The target is a low-complexity protein from Sphingomonadaceae, and the sequence shown may be just one domain of it. Its binding site is made of loops that mix acidic, aromatic and glycine residues.

Target sequence: MKIYTSAGQELLDTGDDRSGHDLDSIDLSGRDLRHANLEGFNFSDASLRSVDLRNADLYWAIMFRADLTDADLRDAVLRGADLKEARLAGADLRGANLTQDNVGGATQLQGACLANAKLQGALLTGAKYNDATQFPQGFDPEDQGMKKVTR

The starting design, an 80-residue minibinder: GEEAQKEVLREIYEFIELVEEAMKEVEKSDLPPAIAEMLSRLLGIAKENLKAVSKSDDYDKARSVLDALQGKYPLIKQII

Backbone model:
């Protein structure tokens, strides 16, 4: 499967016979995915450790249990993304947009680990979290407009 | 459980039918063209992902993907 920028430039070829938007369990750790068009892509259980996703379009992306440890997500669009149980420890989310999608669907961070993540300038209004979500020391999700849920 | 896995798969196939109906409704809608195009594209991707996860024996993954997409469905129906 080939991955493109939003401008249509080829970034990389996964080299396998994947079709559609299914990158389930893929290992793209350390890869350069800046400006990638990843709208709606399924990254469930993917290894994305230290990936460069600056300015990527991850609108509606499914990242359930994805490993984004130390990923660079600065200025990425994560509106309406599913990040439940994702590992975002040490990830750089400065300027990332994690607000709702165009139909009011929330970005989901229930069970995600954001320990030591950089969140300055991140837009988090309406993003969902629960008791299992871990935040950087001194971070107040309610102050950032996030919504606590029981699930 | 084997019972829980069968239930989530049944729910997935039932929801795929609802997604296909919503895609048709978006085509007939009076939504702004850019919004209609975006919803049609994203609903098509959602259907692909539901079909893919239905082949998985991972209940928690199937449940999570289904729940995420089901949560968006009522909101989409409100605008179409």
């Amino acid at each position: 499967m080939k991955i493109y920028t939003s401008a249509g430039q080829e970034l990389l070829d996964t080299g396998d016979d994947r079709s559609g938007h299914d990158l389930d369990s893929i290992d793209l750790s350390g890869r350069d995915l800046r400006h990638a068009n990843l709208e709606g892509f399924n990254f469930s259980d993917a290894s994305l450790r230290s990936v460069d996703l600056r300015n990527a379009d991850l609108y509606w992306a499914i990242m359930f249990r994805a490993d984004l440890t130390d990923a660079d997500l600065r200025d990425a669009v994560l509106r309406g993304a599913d990040l439940k149980e994702a590992r975002l420890a040490g990830a750089d989310l400065r300027g990332a947009n994690l607000t709702q999608d165009n139909v009011g669907g929330a970005t989901q961070l229930q069970g995600a680990c954001l320990a030591n993540a950089k969140l300055q300038g991140a837009l988090l209004t309406g993003a969902k979290y629960n008791d299992a979500t871990q935040f950087p020391q001194g971070f107040d999700p309610e102050d950032q407009g996030m919504k606590k849920v029981t699930r | 459980g084997e019972e829980a896995q069968k239930e989530v798969l049944r729910e997935i196939y039932e929801f795929i039918e609802l997604v296909e109906e919503a895609m048709k409704e978006v085509e007939k809608s009076d939504l702004p063209p850019a919004i209609a195009e975006m919803l049609s594209r994203l609903l098509g991707i959602a259907k692909e992902n539901l079909k893919a996860v239905s082949k998985s024996d991972d209940y928690d993954k199937a449940r999570s993907v289904l729940d995420a997409l089901q949560g968006k469905y009522p909101l989409i129906k409100q605008i179409i």

The binder met the site mainly through its second and third helices. All structures and binding outcomes here were predicted by computer rather than measured. Each step mutated the running best and was compared with it.

## Step 1: Leu42 and Lys61

Binder Leu42, which lay against target Glu39, Tyr59 and Trp60, went to Phe. Lys61, salt-bridged to target Asp24 and Asp45, went to Glu.

Computed binding went down sharply. Phe42 kept only Trp60, and Glu61 brought a negative charge beside the aspartates. Repulsion was a likely cause, though the lost packing may have contributed.

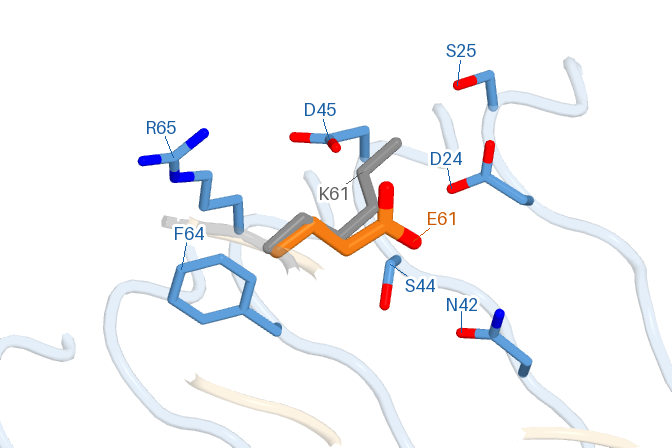
Lys61 to Glu near target Asp24 and Asp45, with the old side chain gray, the new one orange and target residues blue. The close-ups each come from a single predicted structure, whose polar contacts are dashed; a bond that most other predictions lack is treated as absent in the text.

## Step 2: Glu48 and Ala68

In helix 2, Glu48 to Phe replaced a hydrogen bond partner of target His21. In helix 3, Ala68 to Pro changed a residue resting on target Asp82.

The result was a large drop in computed binding, and the binder could not be placed reliably. Proline tends to disrupt helices, which makes it a suspect, but neither mutation was tested alone.

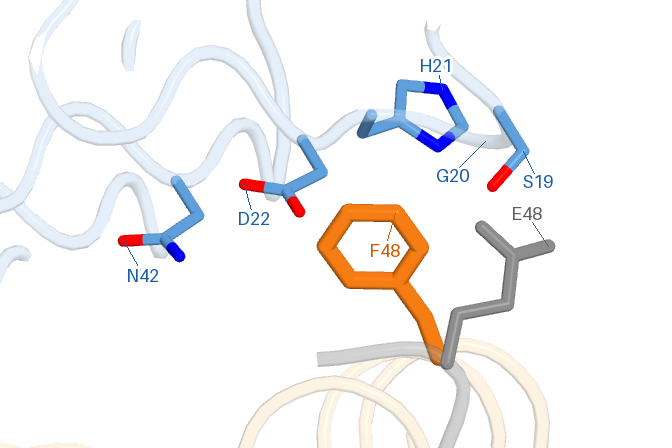
Glu48 to Phe, with target Gly20, His21 and Asp22.

## Step 3: Lys72

The only mutation was Lys72 to Thr, in helix 3. The lysine lay along target Trp60, hydrogen-bonded to the Gly80 backbone and formed a salt bridge with Asp101.

Computed binding fell steeply. Threonine still touched Trp60 but lost the polar links, suggesting that this spot needs lysine's reach and charge.

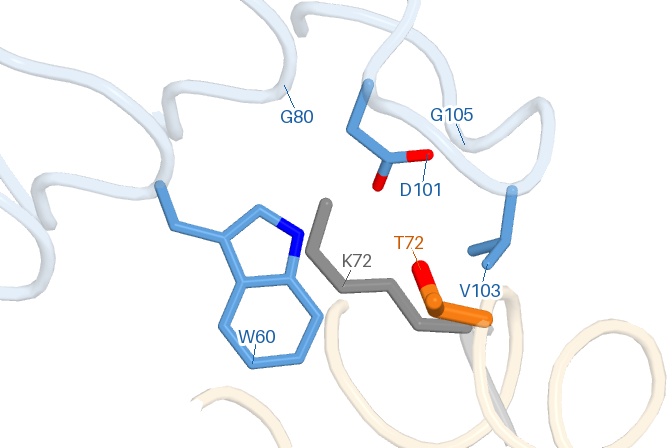
Lys72 to Thr, with target Trp60, Gly80 and Asp101.

## Step 4: Asn49 and Lys61

Asn49, which hydrogen-bonded to the target's Gly40 backbone and touched Ile62, went to Trp. Lys61, the partner of target Asp24 and Asp45, went to Asp.

Down went computed binding, by a wide margin, and no dependable bound arrangement emerged. Tryptophan may have been too bulky, and aspartate would again face acidic neighbours.

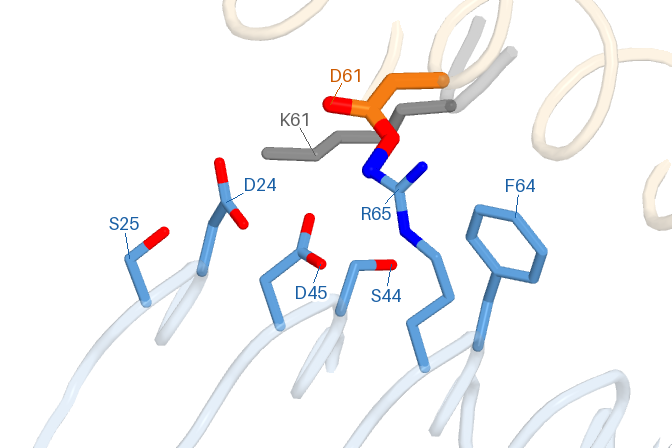
Lys61 to Asp, with target Asp24, Ser44 and Asp45.

## Step 5: Glu48 and Lys61

Glu48 to Lys altered the contact with target His21, while Lys61 to Gln put a neutral residue opposite the target's aspartates.

This pair sent computed binding far down. Lys48 only grazed Gly20 and His21. Gln61 hydrogen-bonded to Asp24 and Asp45, but such bonds may be a poor substitute for salt bridges.

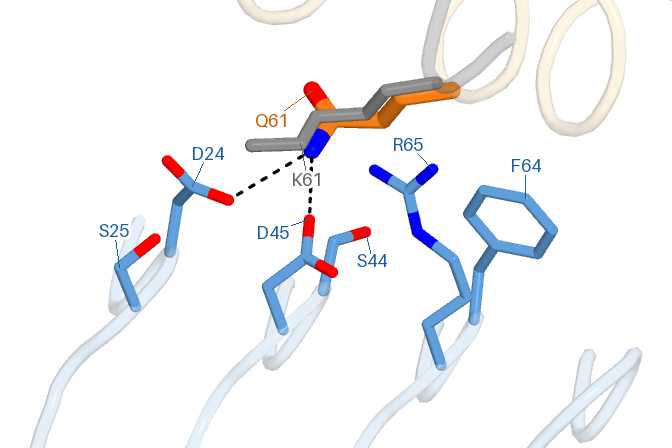
Lys61 to Gln, with target Asp24, Asp45 and Phe64.

## Step 6: Leu42 and Ile45

Leu42 to Tyr and Ile45 to Ser changed neighbouring turns of helix 2. The leucine had touched target Glu39, Tyr59 and Trp60, and the isoleucine His21 and Gly40.

Computed binding dropped heavily. Tyr42 retained only Trp60, as phenylalanine had, and Ser45 traded its packing for a hydrogen bond to the Gly40 backbone. Aliphatic side chains probably fit this patch better.

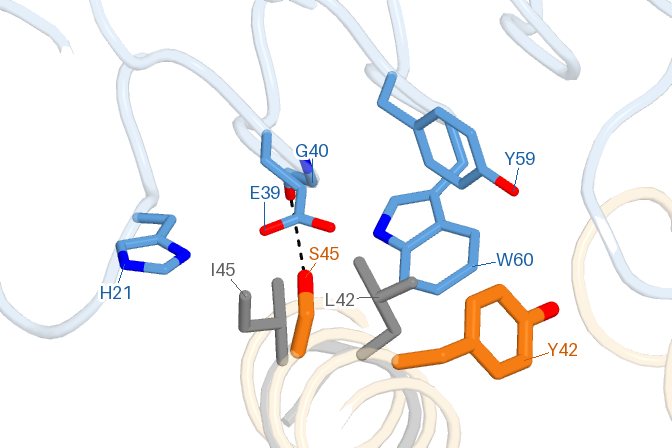
Leu42 to Tyr and Ile45 to Ser, with target Gly40, Tyr59 and Trp60.

## Step 7: Leu39 and Arg41

Binder Leu39, which just brushed target Val103, went to Met. Arg41, salt-bridged to target Glu39, went to Gln.

A steep decline in computed binding followed. Met39 had no lasting contact, and Gln41 hardly reached the glutamate. The missing salt bridge seemed the simplest explanation.

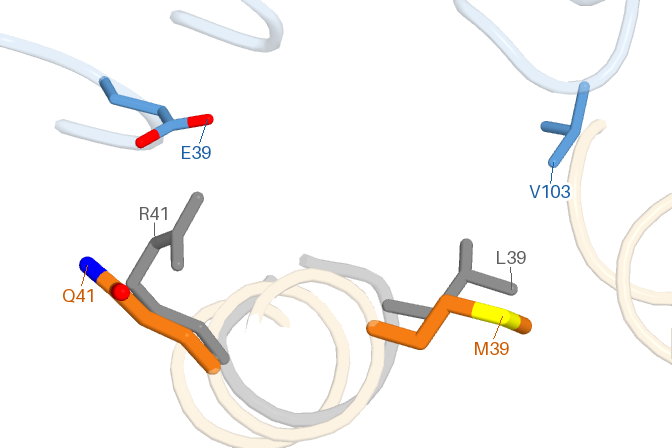
Arg41 to Gln and Leu39 to Met, with target Glu39 and Val103.

## Step 8: Met38 and Val65

Met38 to Glu changed a helix 2 residue lying against target Tyr59 and Asn102. Val65 to Ile enlarged a helix 3 residue touching target Ile62.

Computed binding went up, and both mutations joined the running best. Glu38 hydrogen-bonded to Asn102, while Ile65 stayed against Ile62. The new bond, a snugger hydrophobic fit, or both could have helped.

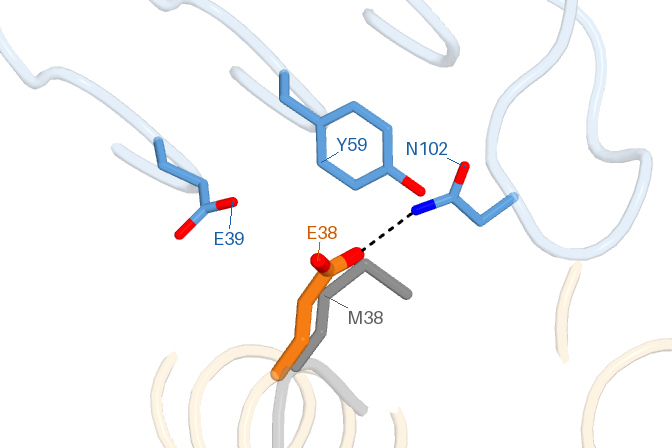
Met38 to Glu, with target Glu39, Tyr59 and Asn102.

## Step 9: Leu42 and Asp58

Leu42, on target Glu39, Tyr59 and Trp60, went to Ile. Asp58, a loop residue salt-bridged to target Arg65 though close to Asp45, went to His.

Computed binding sank a long way. Ile42 preserved the leucine's contacts, whereas His58 made no stable ones. That pointed toward position 58, even though binder Asp60 took over the pairing with Arg65.

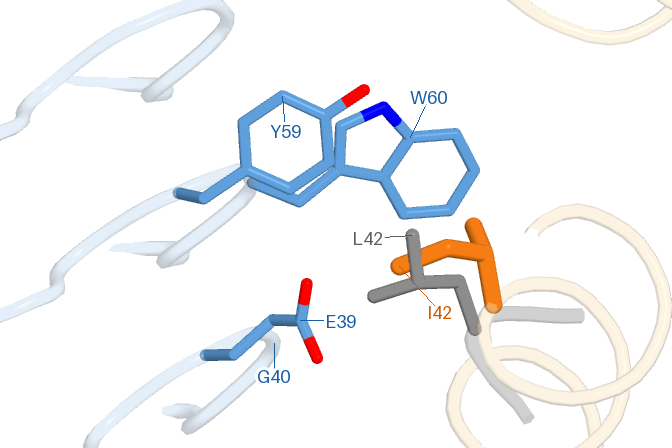
Leu42 to Ile, with target Glu39, Tyr59 and Trp60.

## Step 10: Asn49

Asn49 to Gln lengthened the helix 2 amide that bonded to the target's Gly40 backbone and touched Ile62.

With this mutation computed binding rose, and it was carried forward. Gln49 kept those contacts and also bonded to the Trp60 backbone, probably thanks to its extra reach. Binder Ile45 shifted onto target Glu39 and Trp60, Ala52 met Asp22, and Glu48 let go of His21.

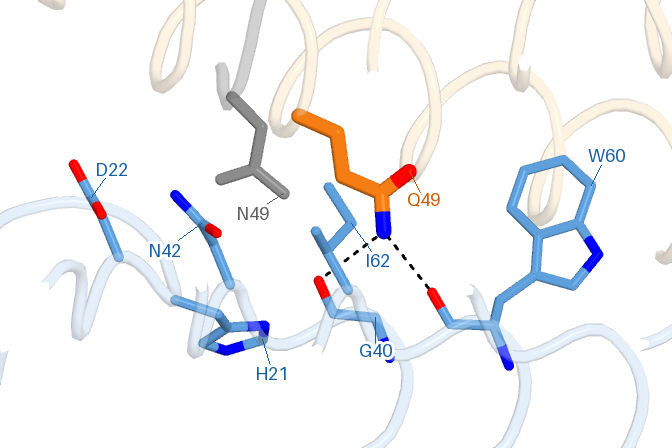
Asn49 to Gln, with target Gly40, Trp60 and Ile62.

## Step 11: Leu39 and Lys55

Leu39 to Glu and Lys55 to Ile changed helix 2 residues that only skimmed target Val103 and Ser19, respectively.

Computed binding nevertheless went down sharply. Glu39 remained peripheral and Ile55 had no steady partner. These contacts did not explain so large a loss.

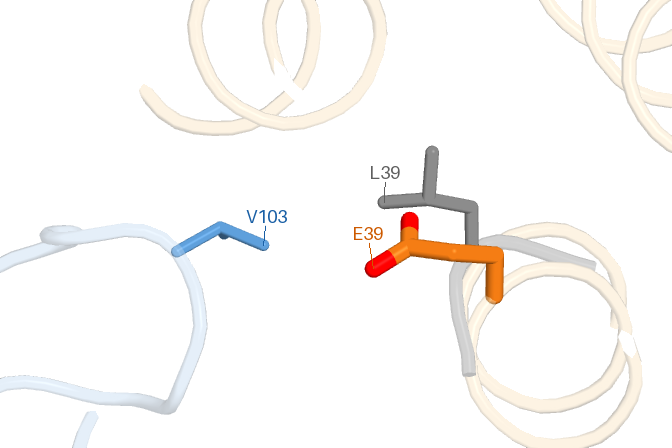
Leu39 to Glu, with target Val103.

## Step 12: Gln49 and Asp60

Gln49, bonded to the backbone of target Gly40 and Trp60, went to Leu. Binder Asp60, in glancing contact with target Phe64 and Arg65, went to Ile.

The fall in computed binding was large. Leu49 rested on target Asn42 and Ile62, and Ile60 on Phe64. That packing apparently could not replace the amide's hydrogen bonds, although position 60 may have shared the blame.

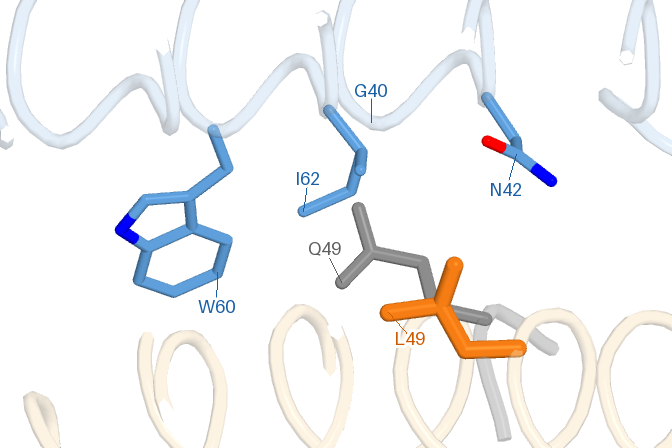
Gln49 to Leu, with target Gly40, Asn42, Trp60 and Ile62.

## Step 13: Leu42 and Ala52

Leu42, by now touching target Tyr59, Trp60 and Val103, went to Ile. Ala52, against target Asp22, went to Leu.

Computed binding held about level, and the running best stayed as it was. Ile42 kept only Trp60, Leu52 remained on Asp22, and binder Ala46 and Leu69 gained contact with Trp60. Isoleucine thus seemed tolerable, adding to the suspicion that His58 had hurt in step 9.

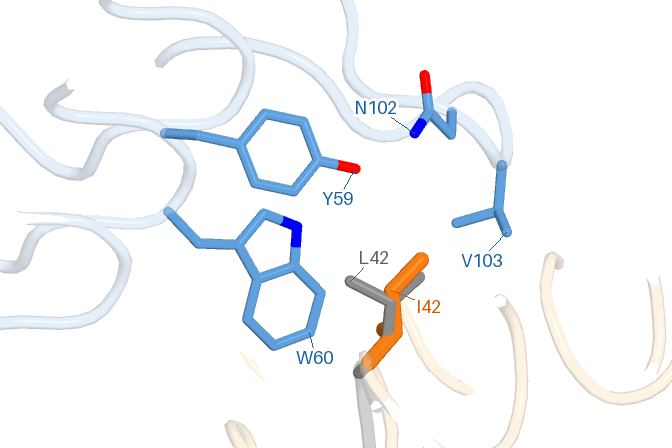
Leu42 to Ile, with target Tyr59, Trp60 and Val103.

## Step 14: Lys61 and Ile79

Lys61 to Tyr put a ring opposite target Asp24 and Asp45. Ile79 to Val shortened a helix 3 residue resting on target Val103.

Computed binding went down. Tyr61 lay against target Ser44 and Phe64 and hydrogen-bonded to Asn42, but the salt bridges were gone, and Val79 scarcely reached Val103. Either loss could have mattered.

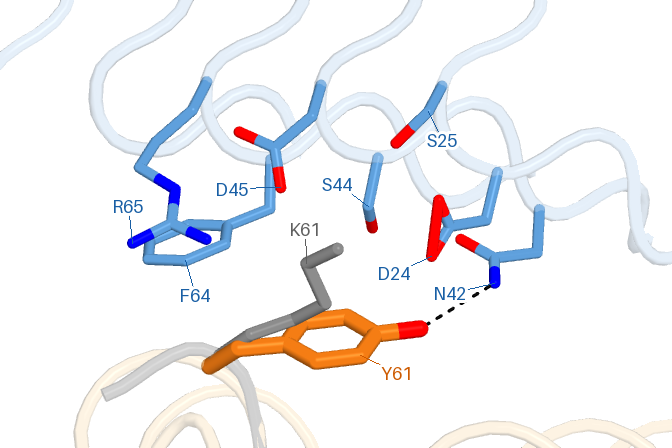
Lys61 to Tyr, with target Asp24, Asn42, Asp45 and Phe64.

## Step 15: Glu38

Glu38 to Lys reversed the charge of the residue hydrogen-bonded to target Asn102.

On its own, this pushed computed binding far down. Lys38 leaned on target Tyr59 instead, and binder Ile45 and Gln49 lost their hold on Trp60. A hydrogen bond acceptor seemed to suit this spot, and a positive charge may have unsettled the helix's placement.

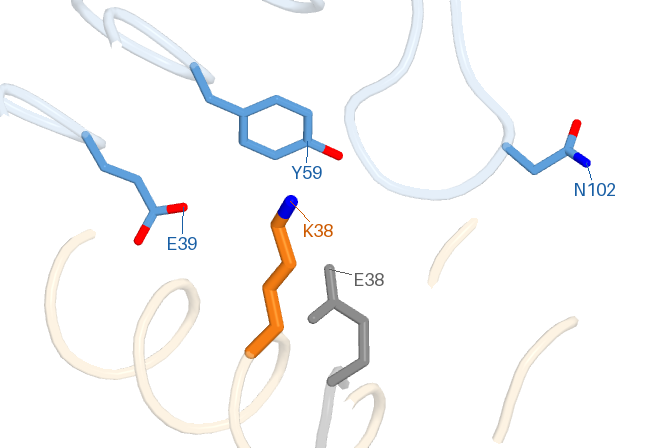
Glu38 to Lys, with target Glu39, Tyr59 and Asn102.

## Step 16: Asp60 and Ala68

Asp60 to Glu and Ala68 to Phe enlarged helix 3 residues. The aspartate had only grazed target Phe64 and Arg65, and the alanine Asp82, Lys84 and Gln108.

Computed binding climbed, and both mutations were kept. Glu60 lay against Phe64 and salt-bridged to Arg65, despite nearby target Glu85. Phe68 covered target Ile62, Gly80, Ala81 and Asp82. Both plausibly closed gaps, and their contributions could not be separated.

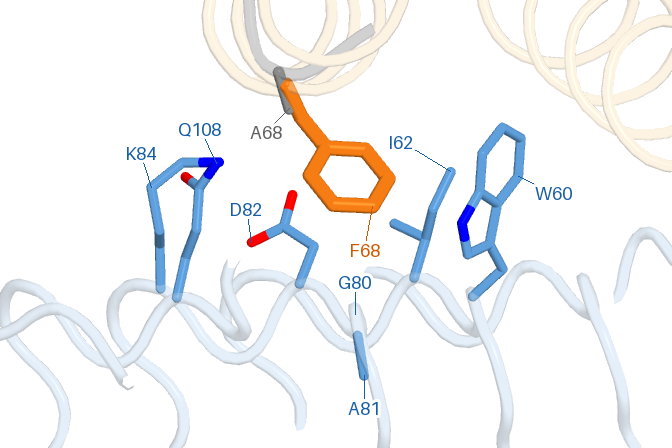
Ala68 to Phe, with target Ile62, Gly80, Ala81 and Asp82.

## What this target wants

The best design came from step 16 and carried Glu38, Gln49, Glu60, Ile65 and Phe68. Its computed binding was far above the starting design's, and its interface was predicted with confidence.

Final sequence: GEEAQKEVLREIYEFIELVEEAMKEVEKSDLPPAIAEELSRLLGIAKEQLKAVSKSDDYEKARSILDFLQGKYPLIKQII

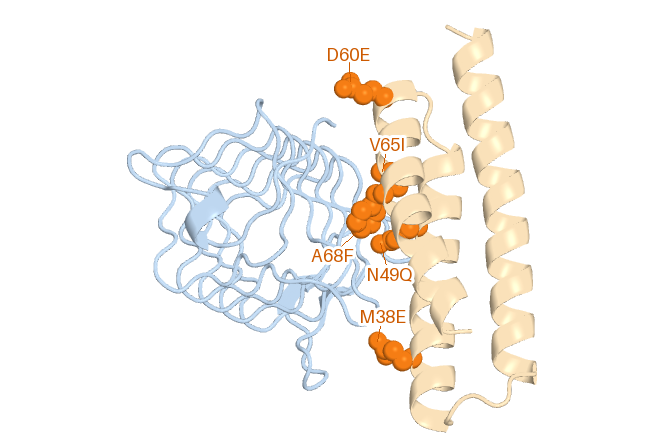
The final complex, with the target pale blue, the binder pale orange and side chains that differ from the start as orange spheres.

The predictions favored matched charges: binder Lys72 against target Asp101, Lys61 against Asp24 and Asp45, Arg41 against Glu39, and Asp58 and Glu60 against Arg65. They also favored polar groups with enough reach, Glu38 for target Asn102 and Gln49 for the backbone of Gly40 and Trp60.

The favored packing put aliphatic side chains at binder positions 42, 45 and 76 around target Trp60, Ile65 and Phe68 on Ile62, and Leu75, Ile76 and Ile79 on Val103.

The clearest things to avoid, by these predictions, were a short neutral residue at 72 and lysine at 38. Paired mutations also argued, less directly, against replacing Lys61, Arg41 or Asp58, against rings at 42, against hydrophobic residues at 49, and against proline within helix 3.